# Fitting a minibinder to a bacterial DUF4143 protein

How does a small protein hold a site that combines an open strand edge, exposed aromatic rings and scattered charges? Backbone groups need hydrogen-bond partners, rings need cover, and acids need water or a compatible neighbor. A bacterial DUF4143 domain-containing protein poses this problem to a 94-residue minibinder.

Target sequence: MGHGILKALQPHLKPGASWEDFCLAQILSICGNRDAYFWGTHSGAELDLLLSHNGRRLGVEFKFTDRPATTKSMRVVQQDLMLDHLYVVHPGEHTFALDTAITAVTLQQLTAILLATN

Starting binder: MKIIAHPNNTLELIFDDGRRVTVKFEQTGRKPILLFPATHLDEGREFNAELRAVASSDEELRRRLRKAIEIFRRAGKSDLTDAQADRVIEALVQ

The two are predicted to dock like this:
Amino acid sequence: MGHGILKALQPHLKPGASWEDFCLAQILSICGNRDAYFWGTHSGAELDLLLSHNGRRLGVEFKFTDRPATTKSMRVVQQDLMLDHLYVVHPGEHTFALDTAITAVTLQQLTAILLATN
Amino acid sequence: MKIIAHPNNTLELIFDDGRRVTVKFEQTGRKPILLFPATHLDEGREFNAELRAVASSDEELRRRLRKAIEIFRRAGKSDLTDAQADRVIEALVQ
């Protein structure tokens, strides 16, 4: 195994993109793909995944870092898409609040949250 | 790339390699947004990157999109009214 989880993933996957595809597939296996979308603008604002789940409008960002932080883009997206919550999925080990209604999560914790409300 | 407008707030994007993606137009608040199916995330990012690459300003991008929609309209491949076309362009140029 390489040094750290991010390093171990890199030799076998495209950095970031392949891990993101894996995370997306896991989330869609729980929520279905009918009400799941990507959003972006030509000016660069993006949201990797917009979900309608149990009557809530949820956003999901995938960040291939063990030290995620809020960005200006996240706050713009949260307001422009009228999100109830934004989850930032990272390959680290911990779940913690980044800001009001923005939470850094592991994939395992996010899937547990989605299944509990499913 | 070709952009084909369909009824029911949908667009079909046809990439140069023949891939086809059906995207949803949604009104959120008072502005429209364009949503790619999550299974086509890579296509959505590619589309946005192409828009960024072909126009140096919002105004240039609007002009190019209006021209493309007019081409589709003249070819009989779009039912969009002028007002609907303007809303689609607004969603894309954000």
């Amino acid at each position: 195994m390489g040094h750290g989880i991010l390093k171990a993933l890199q030799p076998h996957l495209k950095p970031g993109a392949s891990w993101e595809d894996f995370c997306l597939a896991q989330i869609l296996s729980i929520c279905g793909n009918r009400d799941a979308y990507f959003w972006g603008t030509h000016s660069g604002a993006e949201l990797d995944l917009l979900l309608s789940h149990n009557g809530r409008r949820l956003g999901v960002e995938f960040k291939f870092t063990d030290r995620p932080a809020t960005t200006k883009s996240m706050r713009v997206v949260q307001q422009d898409l009228m999100l109830d919550h934004l989850y930032v999925v990272h390959p680290g080990e911990h779940t913690f609040a980044l800001d009001t209604a923005i939470t850094a999560v592991t994939l395992q914790q996010l899937t547990a949250i989605l299944l509990a409300t499913n | 790339m070709k952009i084909i407008a369909h009824p029911n707030n949908t667009l079909e994007l046809i990439f140069d390699d023949g891939r086809r993606v059906t995207v949803k137009f949604e009104q959120t608040g008072r502005k429209p947004i364009l949503l790619f199916p999550a299974t086509h995330l890579d296509e959505g990012r590619e589309f946005n990157a192409e828009l960024r690459a072909v126009a140096s300003s919002d105004e240039e991008l609007r002009r190019r999109l209006r021209k493309a929609i007019e081409i589709f309209r003249r070819a009989g491949k779009s039912d969009l009214t002028d007002a609907q076309a303007d809303r689609v362009i607004e969603a894309l140029v954000q």

All structures and binding effects here are computed estimates, untested by experiment. Each trial mutates the current lead, the best design so far, and is compared with it. Residues belong to the binder unless marked as the target's.

## The strand pairing and its surroundings

Trial 1 combines K31Y, F36T and L92S. In the fourth strand, K31 forms a salt bridge with target D80, while F36 touches target F38 and pairs with its backbone. L92, in the last helix, grazes target H42. Does the variant at least match the starting design?

Result: No, it is predicted to fall far short, and is dropped. No reliable bound arrangement emerges. Losing a ring and a charge pair may contribute, but the three mutations cannot be separated.

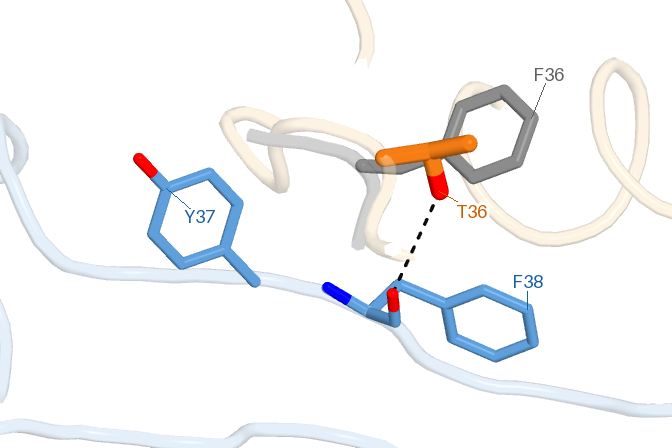
F36T beside target Y37 and F38, with the old side chain gray, the new one orange and target residues blue. In every panel, a dashed line is a polar contact in that particular model; only those that persist from model to model count as bonds in the text.

Trial 2 makes L41K in the first helix, where leucine rests against target F38. Which way does affinity shift?

Result: Upward, by prediction, and this becomes the current lead. K41 keeps the ring contact, and the backbone of L92 gains a hydrogen bond to target H42. Lysine plausibly suits a spot near target E20 and D48, though this model shows no salt bridge from it.

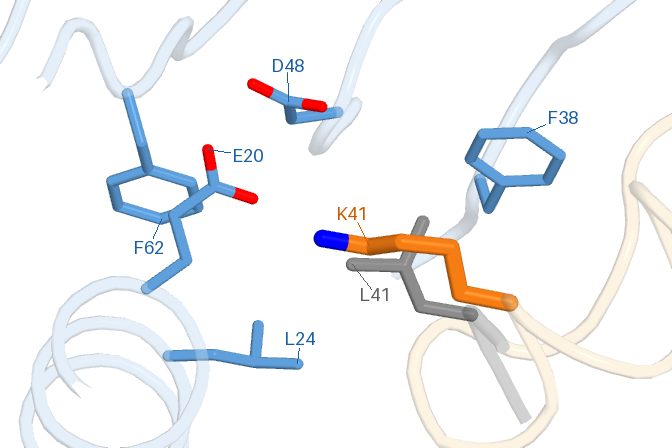
L41K with target E20, L24, F38, D48 and F62.

Trial 3 makes I69L in the second helix, at a position with no lasting target contact. Would it hurt the binder's grip?

Result: No, predicted binding holds steady, and I69 stays. Leucine also makes no lasting contact, and I33 loses touch with target W39 at no evident cost.

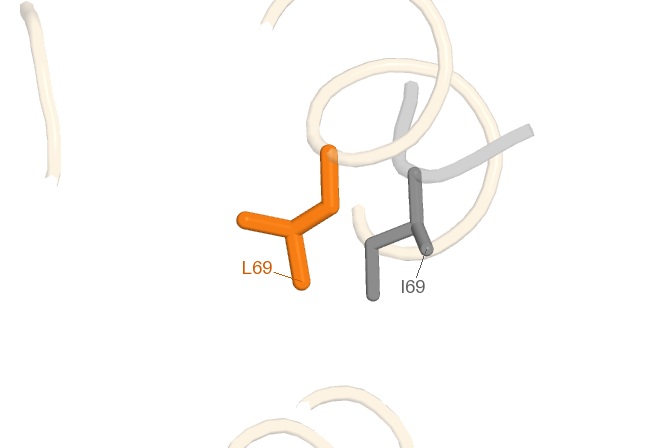
I69L, with no target residue close enough to draw.

Trial 4 makes L35V, shortening a fourth-strand side chain that touches target Y37, W39 and L50. What is the verdict?

Result: Neutral, with predicted binding about unchanged, so L35 stays. Valine misses target L50, and K31 loses its salt bridge. Both rings remain covered, which may be what matters most here.

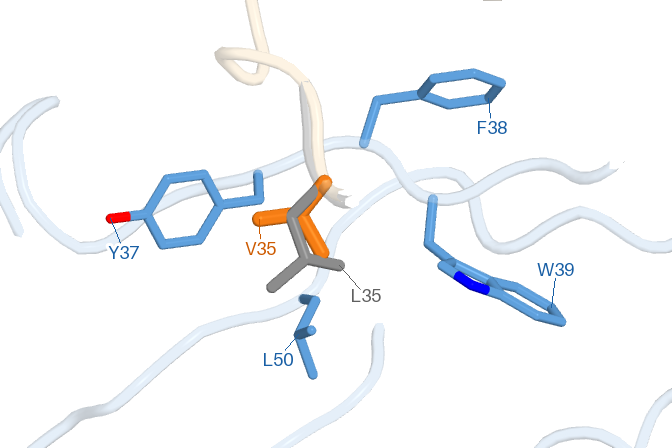
L35V against target Y37, F38, W39 and L50.

## The loop beside target A36

Trial 5 combines A38R, R45E and L92F. A38, just past the fourth strand, pairs with the backbone of target A36 and touches target Y37. R45, in the first helix, meets target F38 and forms salt bridges with target E46 and D48. L92 bonds to target H42 through its backbone. Is the variant at least as good as the current lead?

Result: No, it is predicted to bind less well and is discarded. R38 additionally reaches target L24, F38, L49 and the D48 backbone, and F92 keeps the backbone bond. However, E45 puts a negative charge beside target E46, a plausible penalty.

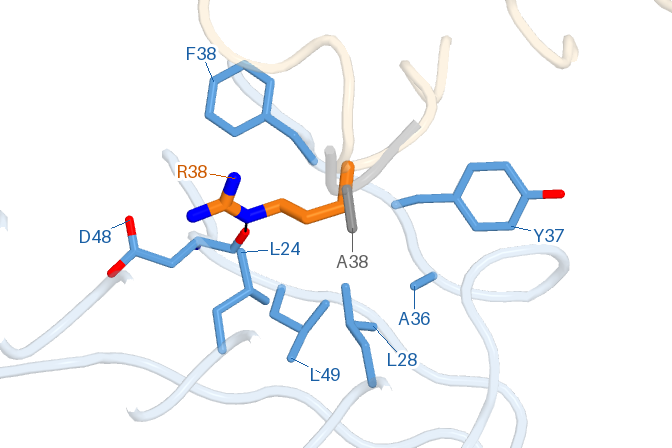
A38R among target L24, L28, A36, Y37, F38, D48 and L49.

Trial 6 combines E26W, A38V and L92P. E26, in the third strand, forms a salt bridge with target R57, A38 sits against target A36 and Y37, and L92 bonds to target H42. Which way does affinity move?

Result: Downward, in the prediction, so the current lead stays. W26 touches target L50 and R57, V38 adds target L24, L28 and L49, and K41 reaches target D48. Yet the salt bridge and the bond from position 92 disappear, and T28 loses target R57 and L81. The added nonpolar contact may not repay these losses.

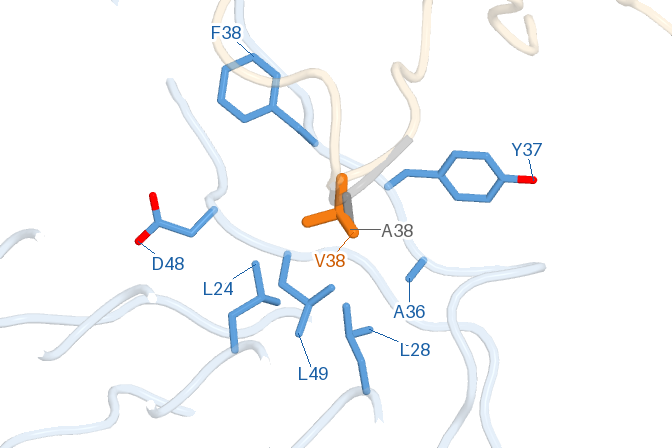
A38V among target L24, L28, A36, Y37, F38, D48 and L49.

Trial 7 combines I33F, F36N and T39V. I33 touches target W39 and L81, F36 pairs with the target F38 backbone, and loop residue T39 brushes target L28 and N33. Would the grip suffer?

Result: Yes, predicted binding weakens greatly, and the variant is dropped. The complex cannot be modeled with confidence. As in trial 1, F36 is replaced, which makes it a suspect without isolating it.

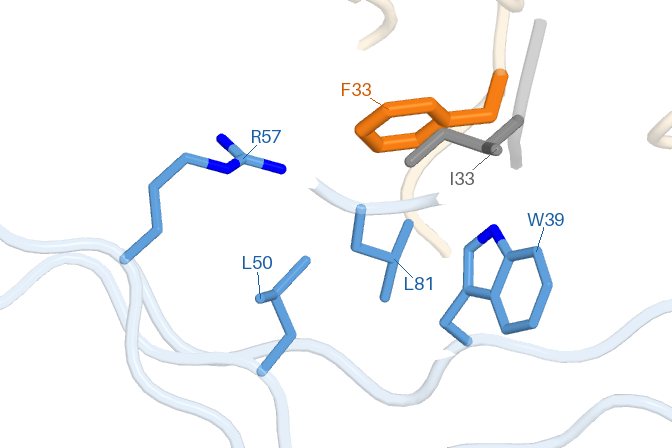
I33F near target W39, L50, R57 and L81.

Trial 8 combines R30Q, A38N and L92H. Loop residue R30 has no regular target partner, A38 meets target A36 and Y37, and L92 bonds to target H42. What is the verdict?

Result: Strongly unfavorable for predicted binding, and nothing is kept. Q30 and H92 make no lasting contact, and R45 loses its bridge to target D48. N38 keeps the backbone pairing but brings a polar amide against target L24 and L49, which may be costly.

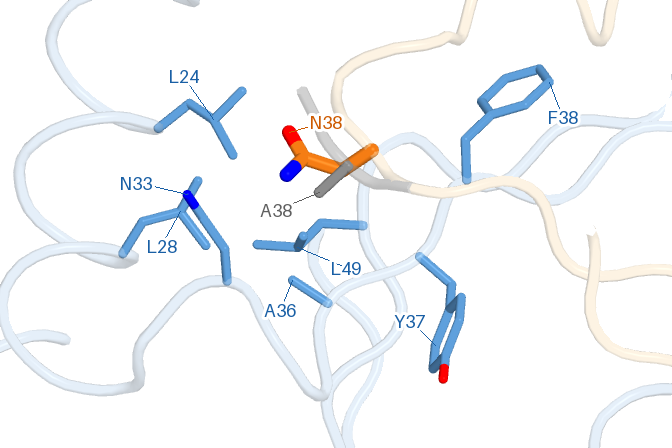
A38N among target L24, L28, N33, A36, Y37, F38 and L49.

## The periphery and the face over target F38

Trial 9 makes N9G in the second strand, where asparagine has no lasting target contact. Does it at least equal the current lead?

Result: Yes, it is predicted to surpass it and becomes the current lead. G9 makes no contact either, but K41 now lies against target D48. The contacts do not explain how the effect travels.

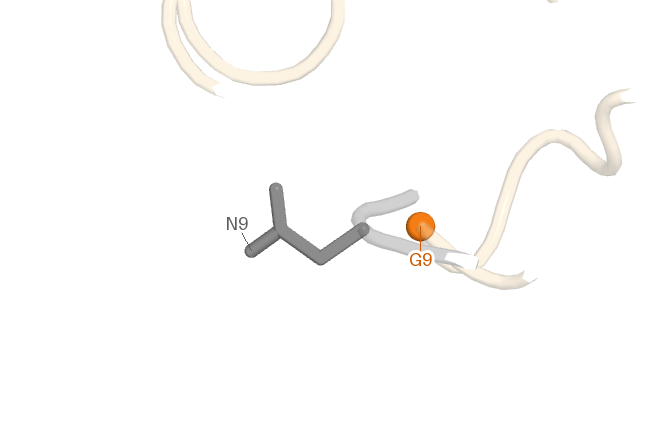
N9G, with no target residue close enough to draw.

Trial 10 combines P7A in an early loop, P32S in the fourth strand and L92I. None of the old residues now contacts the target consistently. Which way does affinity shift?

Result: Neither way; predicted affinity is about unchanged, and the current lead stays. I92 grazes target H42, the V93 backbone bonds to that histidine, and Q94 meets target W39, all without evident benefit.

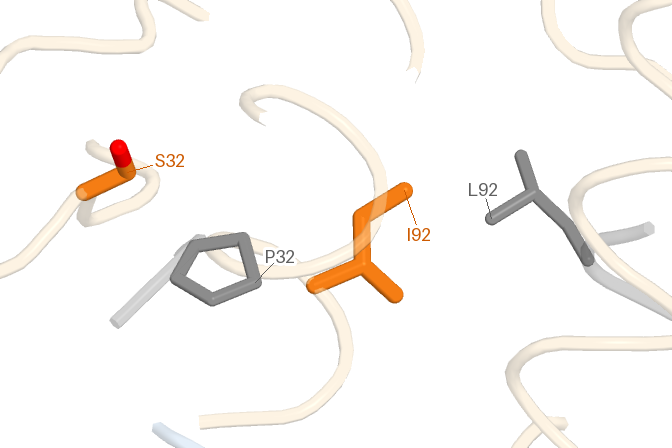
L92I and P32S, with the old binder overlaid on the new pose and no target residue close enough to draw.

Trial 11 combines L34F, K41L and R62E. L34, in the fourth strand, brushes target F38 and W39. K41 touches target F38 and now forms a salt bridge with target D48. R62, in the second helix, has no regular partner. Would this loosen the grip?

Result: Yes, predicted binding is much weaker, and the variant is dropped. F34 still only brushes the rings, and E62 makes no contact. L41 loses the bridge, and R45 no longer rests against target E46. This fits the preference for lysine in trial 2, although the other mutations may contribute.

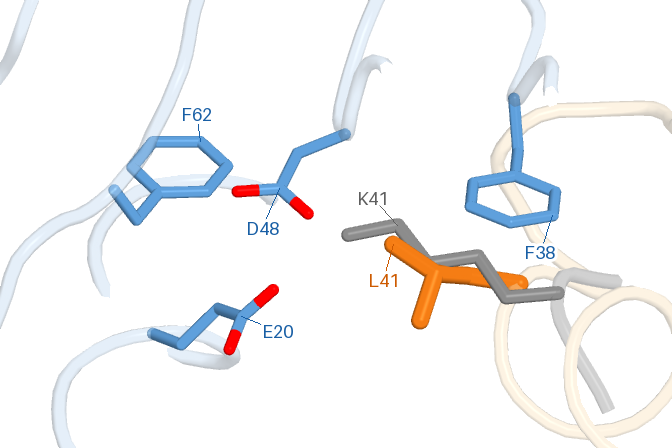
K41L with target E20, F38, D48 and F62.

Trial 12 combines K31A, L34P and R52K. K31 bridges to target D80, L34 skims target F38 and W39, and R52, in the first helix, lies against target H42. What is the verdict?

Result: Neutral for predicted binding, so the current lead stays. A31 loses the bridge, P34 meets target W39, and K52 keeps the histidine contact. New bonds from K24 to target Y37 and from K41 to target E20 may offset the loss.

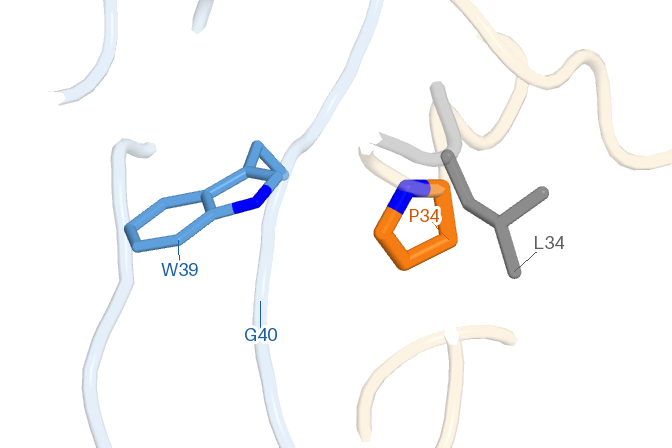
L34P beside target W39 and G40.

Trial 13 makes G44A in the first helix, where glycine just reaches target F38. Is the variant at least as good as the current lead?

Result: Yes, it matches it in the prediction, but G44 is retained. The added methyl group rests on the ring, apparently fitting without adding much.

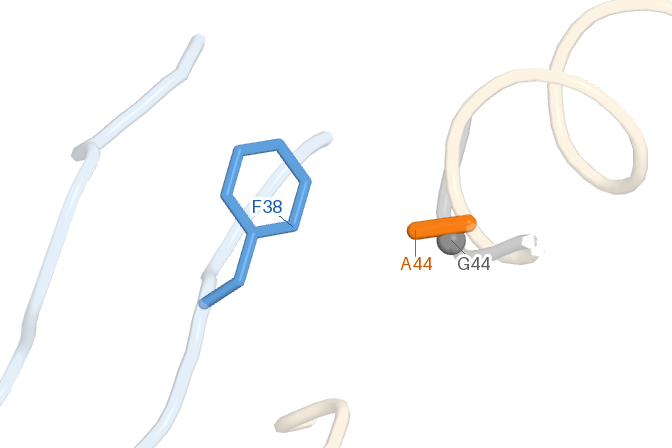
G44A beside target F38.

## Around target H42 and W39

Trial 14 makes L92I alone, where leucine has no lasting target contact. Which way does affinity move?

Result: In neither direction, by prediction, and L92 stays. Isoleucine only grazes target H42, probably too lightly to matter.

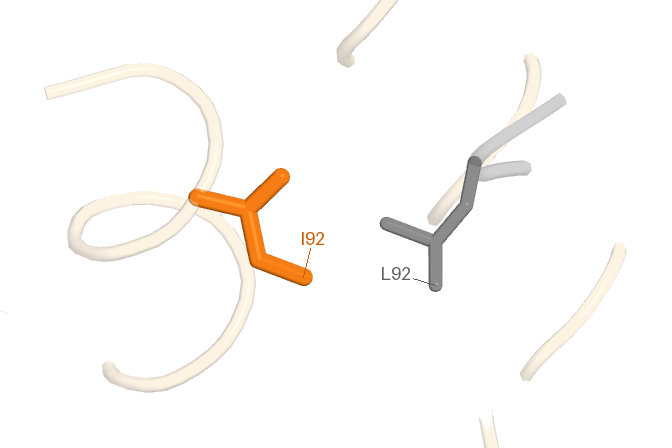
L92I, with the old binder overlaid on the new pose and no target residue close enough to draw.

Trial 15 makes R52F, replacing the arginine that lies against target H42. Would it hurt the grip?

Result: Yes, modeled binding weakens, so R52 stays. F52 still touches the histidine, and the V93 backbone gains a bond to it. Since lysine is tolerated in trial 12, a flexible, positive side chain may suit this spot better than a rigid ring.

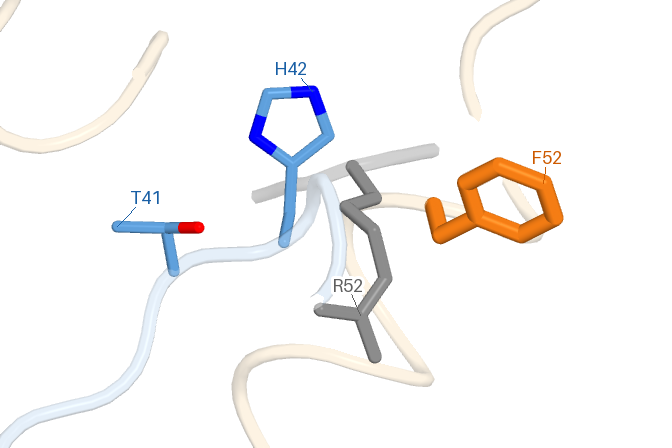
R52F near target T41 and H42.

Trial 16 makes L35F, enlarging the residue that covers target Y37, W39 and L50. What is the verdict?

Result: Unfavorable, with weaker predicted binding, so L35 stays. F35 keeps those contacts and adds target L81, while V93 bonds to target H42. Because valine is tolerated, the ring may be too bulky for this space.

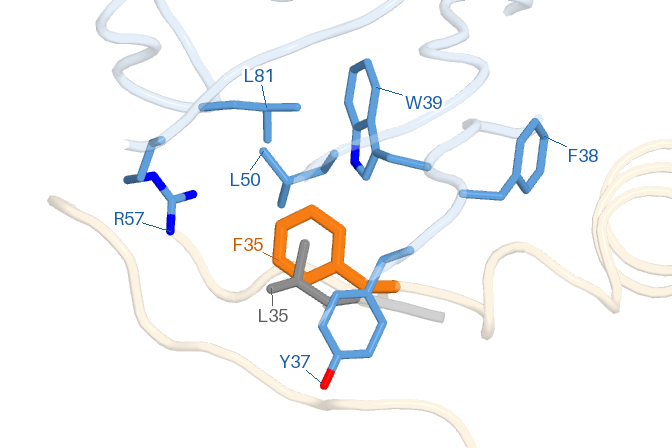
L35F among target Y37, F38, W39, L50, R57 and L81.

Trial 17 combines F25R in the third strand, P32S in the fourth and F72Q in the second helix. None of these positions has a regular target partner. Does the variant hold its own against the current lead?

Result: Yes, it is predicted to do better and becomes the current lead. The new residues make no lasting contacts either, so the interface does not explain the gain.

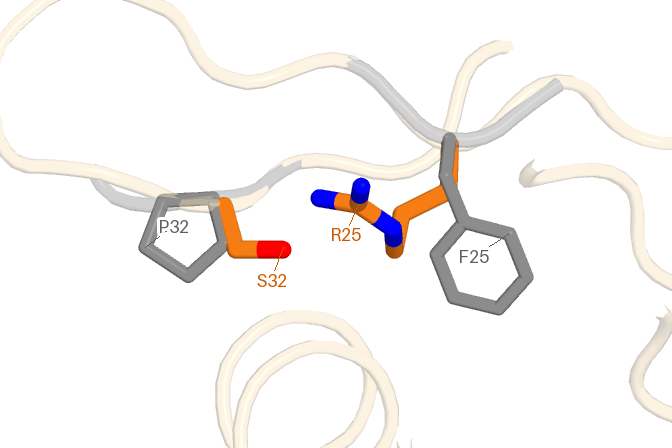
F25R and P32S, with no target residue close enough to draw.

Trial 18 combines K2E, L92I and Q94Y. K2, in the first strand, has no lasting contact, and L92 grazes target H42. The terminal Q94 touches target T41 and bonds through its backbone to target H42 and S43. Which way does affinity shift?

Result: Upward, by prediction, and all three mutations enter the current lead. Y94 gives up those backbone bonds but touches target W39, T41 and D80, hydrogen-bonding to the last. K31 loosens against target D80, and R45 loses its bridge to target D48. With E2 and I92 making little or no contact, tyrosine is a plausible but unproven source of the gain.

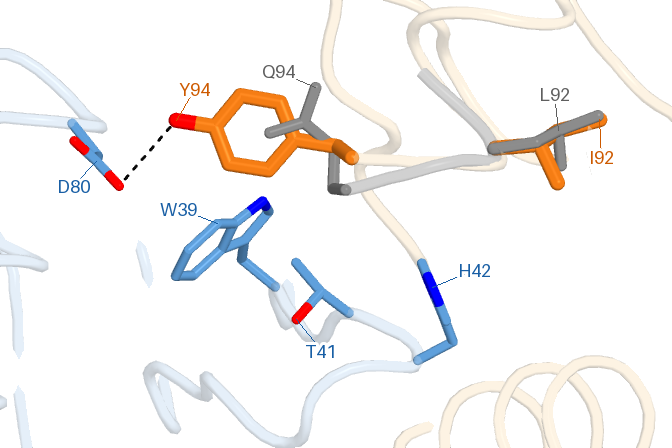
Q94Y and L92I with target W39, T41, H42 and D80.

Trial 19 combines K41F, R45I and Y94Q. K41 and R45 cover target F38 and bridge to target D48 and E46, respectively, while Y94 meets target W39, T41 and D80. Would the grip suffer?

Result: Yes, predicted binding is far weaker, and the variant is dropped. F41 and I45 still touch the ring, but both bridges vanish. Q94 contacts target T41 and bonds to target W39 instead of D80, which K31 again rests against. Leaving the acids unpaired probably contributes.

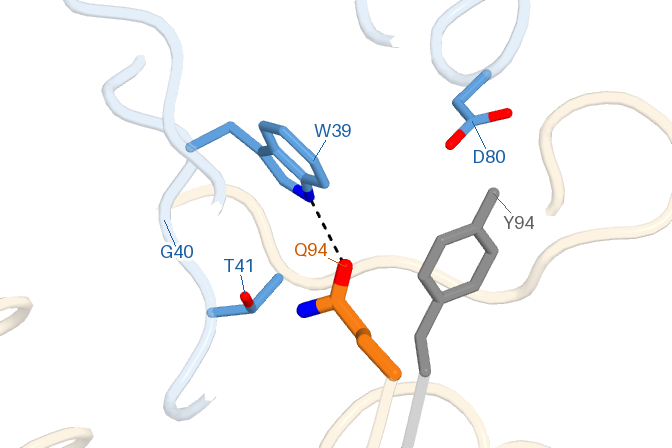
Y94Q with target W39, G40, T41 and D80.

## What this target wants from a binder

The best design comes from trial 18 and carries K2E, N9G, F25R, P32S, L41K, F72Q, L92I and Q94Y. It is predicted to bind far better than the starting design, with a confidently modeled interface.

Final binder: MEIIAHPNGTLELIFDDGRRVTVKREQTGRKSILLFPATHKDEGREFNAELRAVASSDEELRRRLRKAIEIQRRAGKSDLTDAQADRVIEAIVY

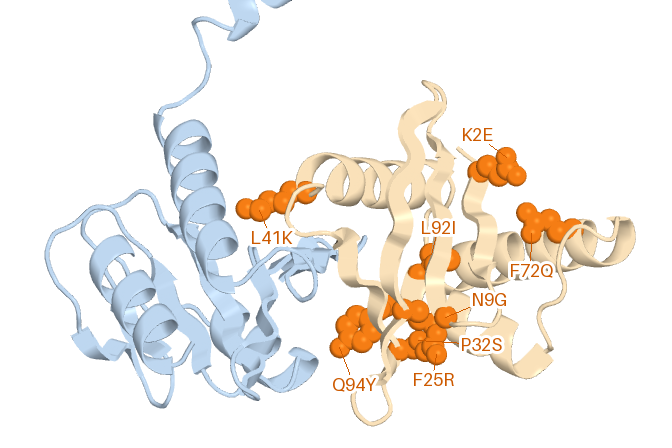
The final complex, with the target pale blue, the binder pale orange and side chains that differ from the start as orange spheres.

The predictions favor keeping the backbone pairing of F36 and A38 with target F38 and A36, alongside a modest aliphatic residue at 35 over target Y37 and W39. They favor long, positive side chains at 41 and 45, whose carbon stems cover target F38 while their tips meet target D48 and E46. Around the rim, the best model has E26 paired with target R57, arginine at 52 against target H42, and tyrosine at 94 spanning target W39 and D80.

The predictions disfavor phenylalanine at 35 or 52 and a return to leucine at 41. On the weaker evidence of combined mutations, they also argue against replacing F36, enlarging A38 or removing the positive charge at 45. Extra contacts alone do not reliably improve predicted binding.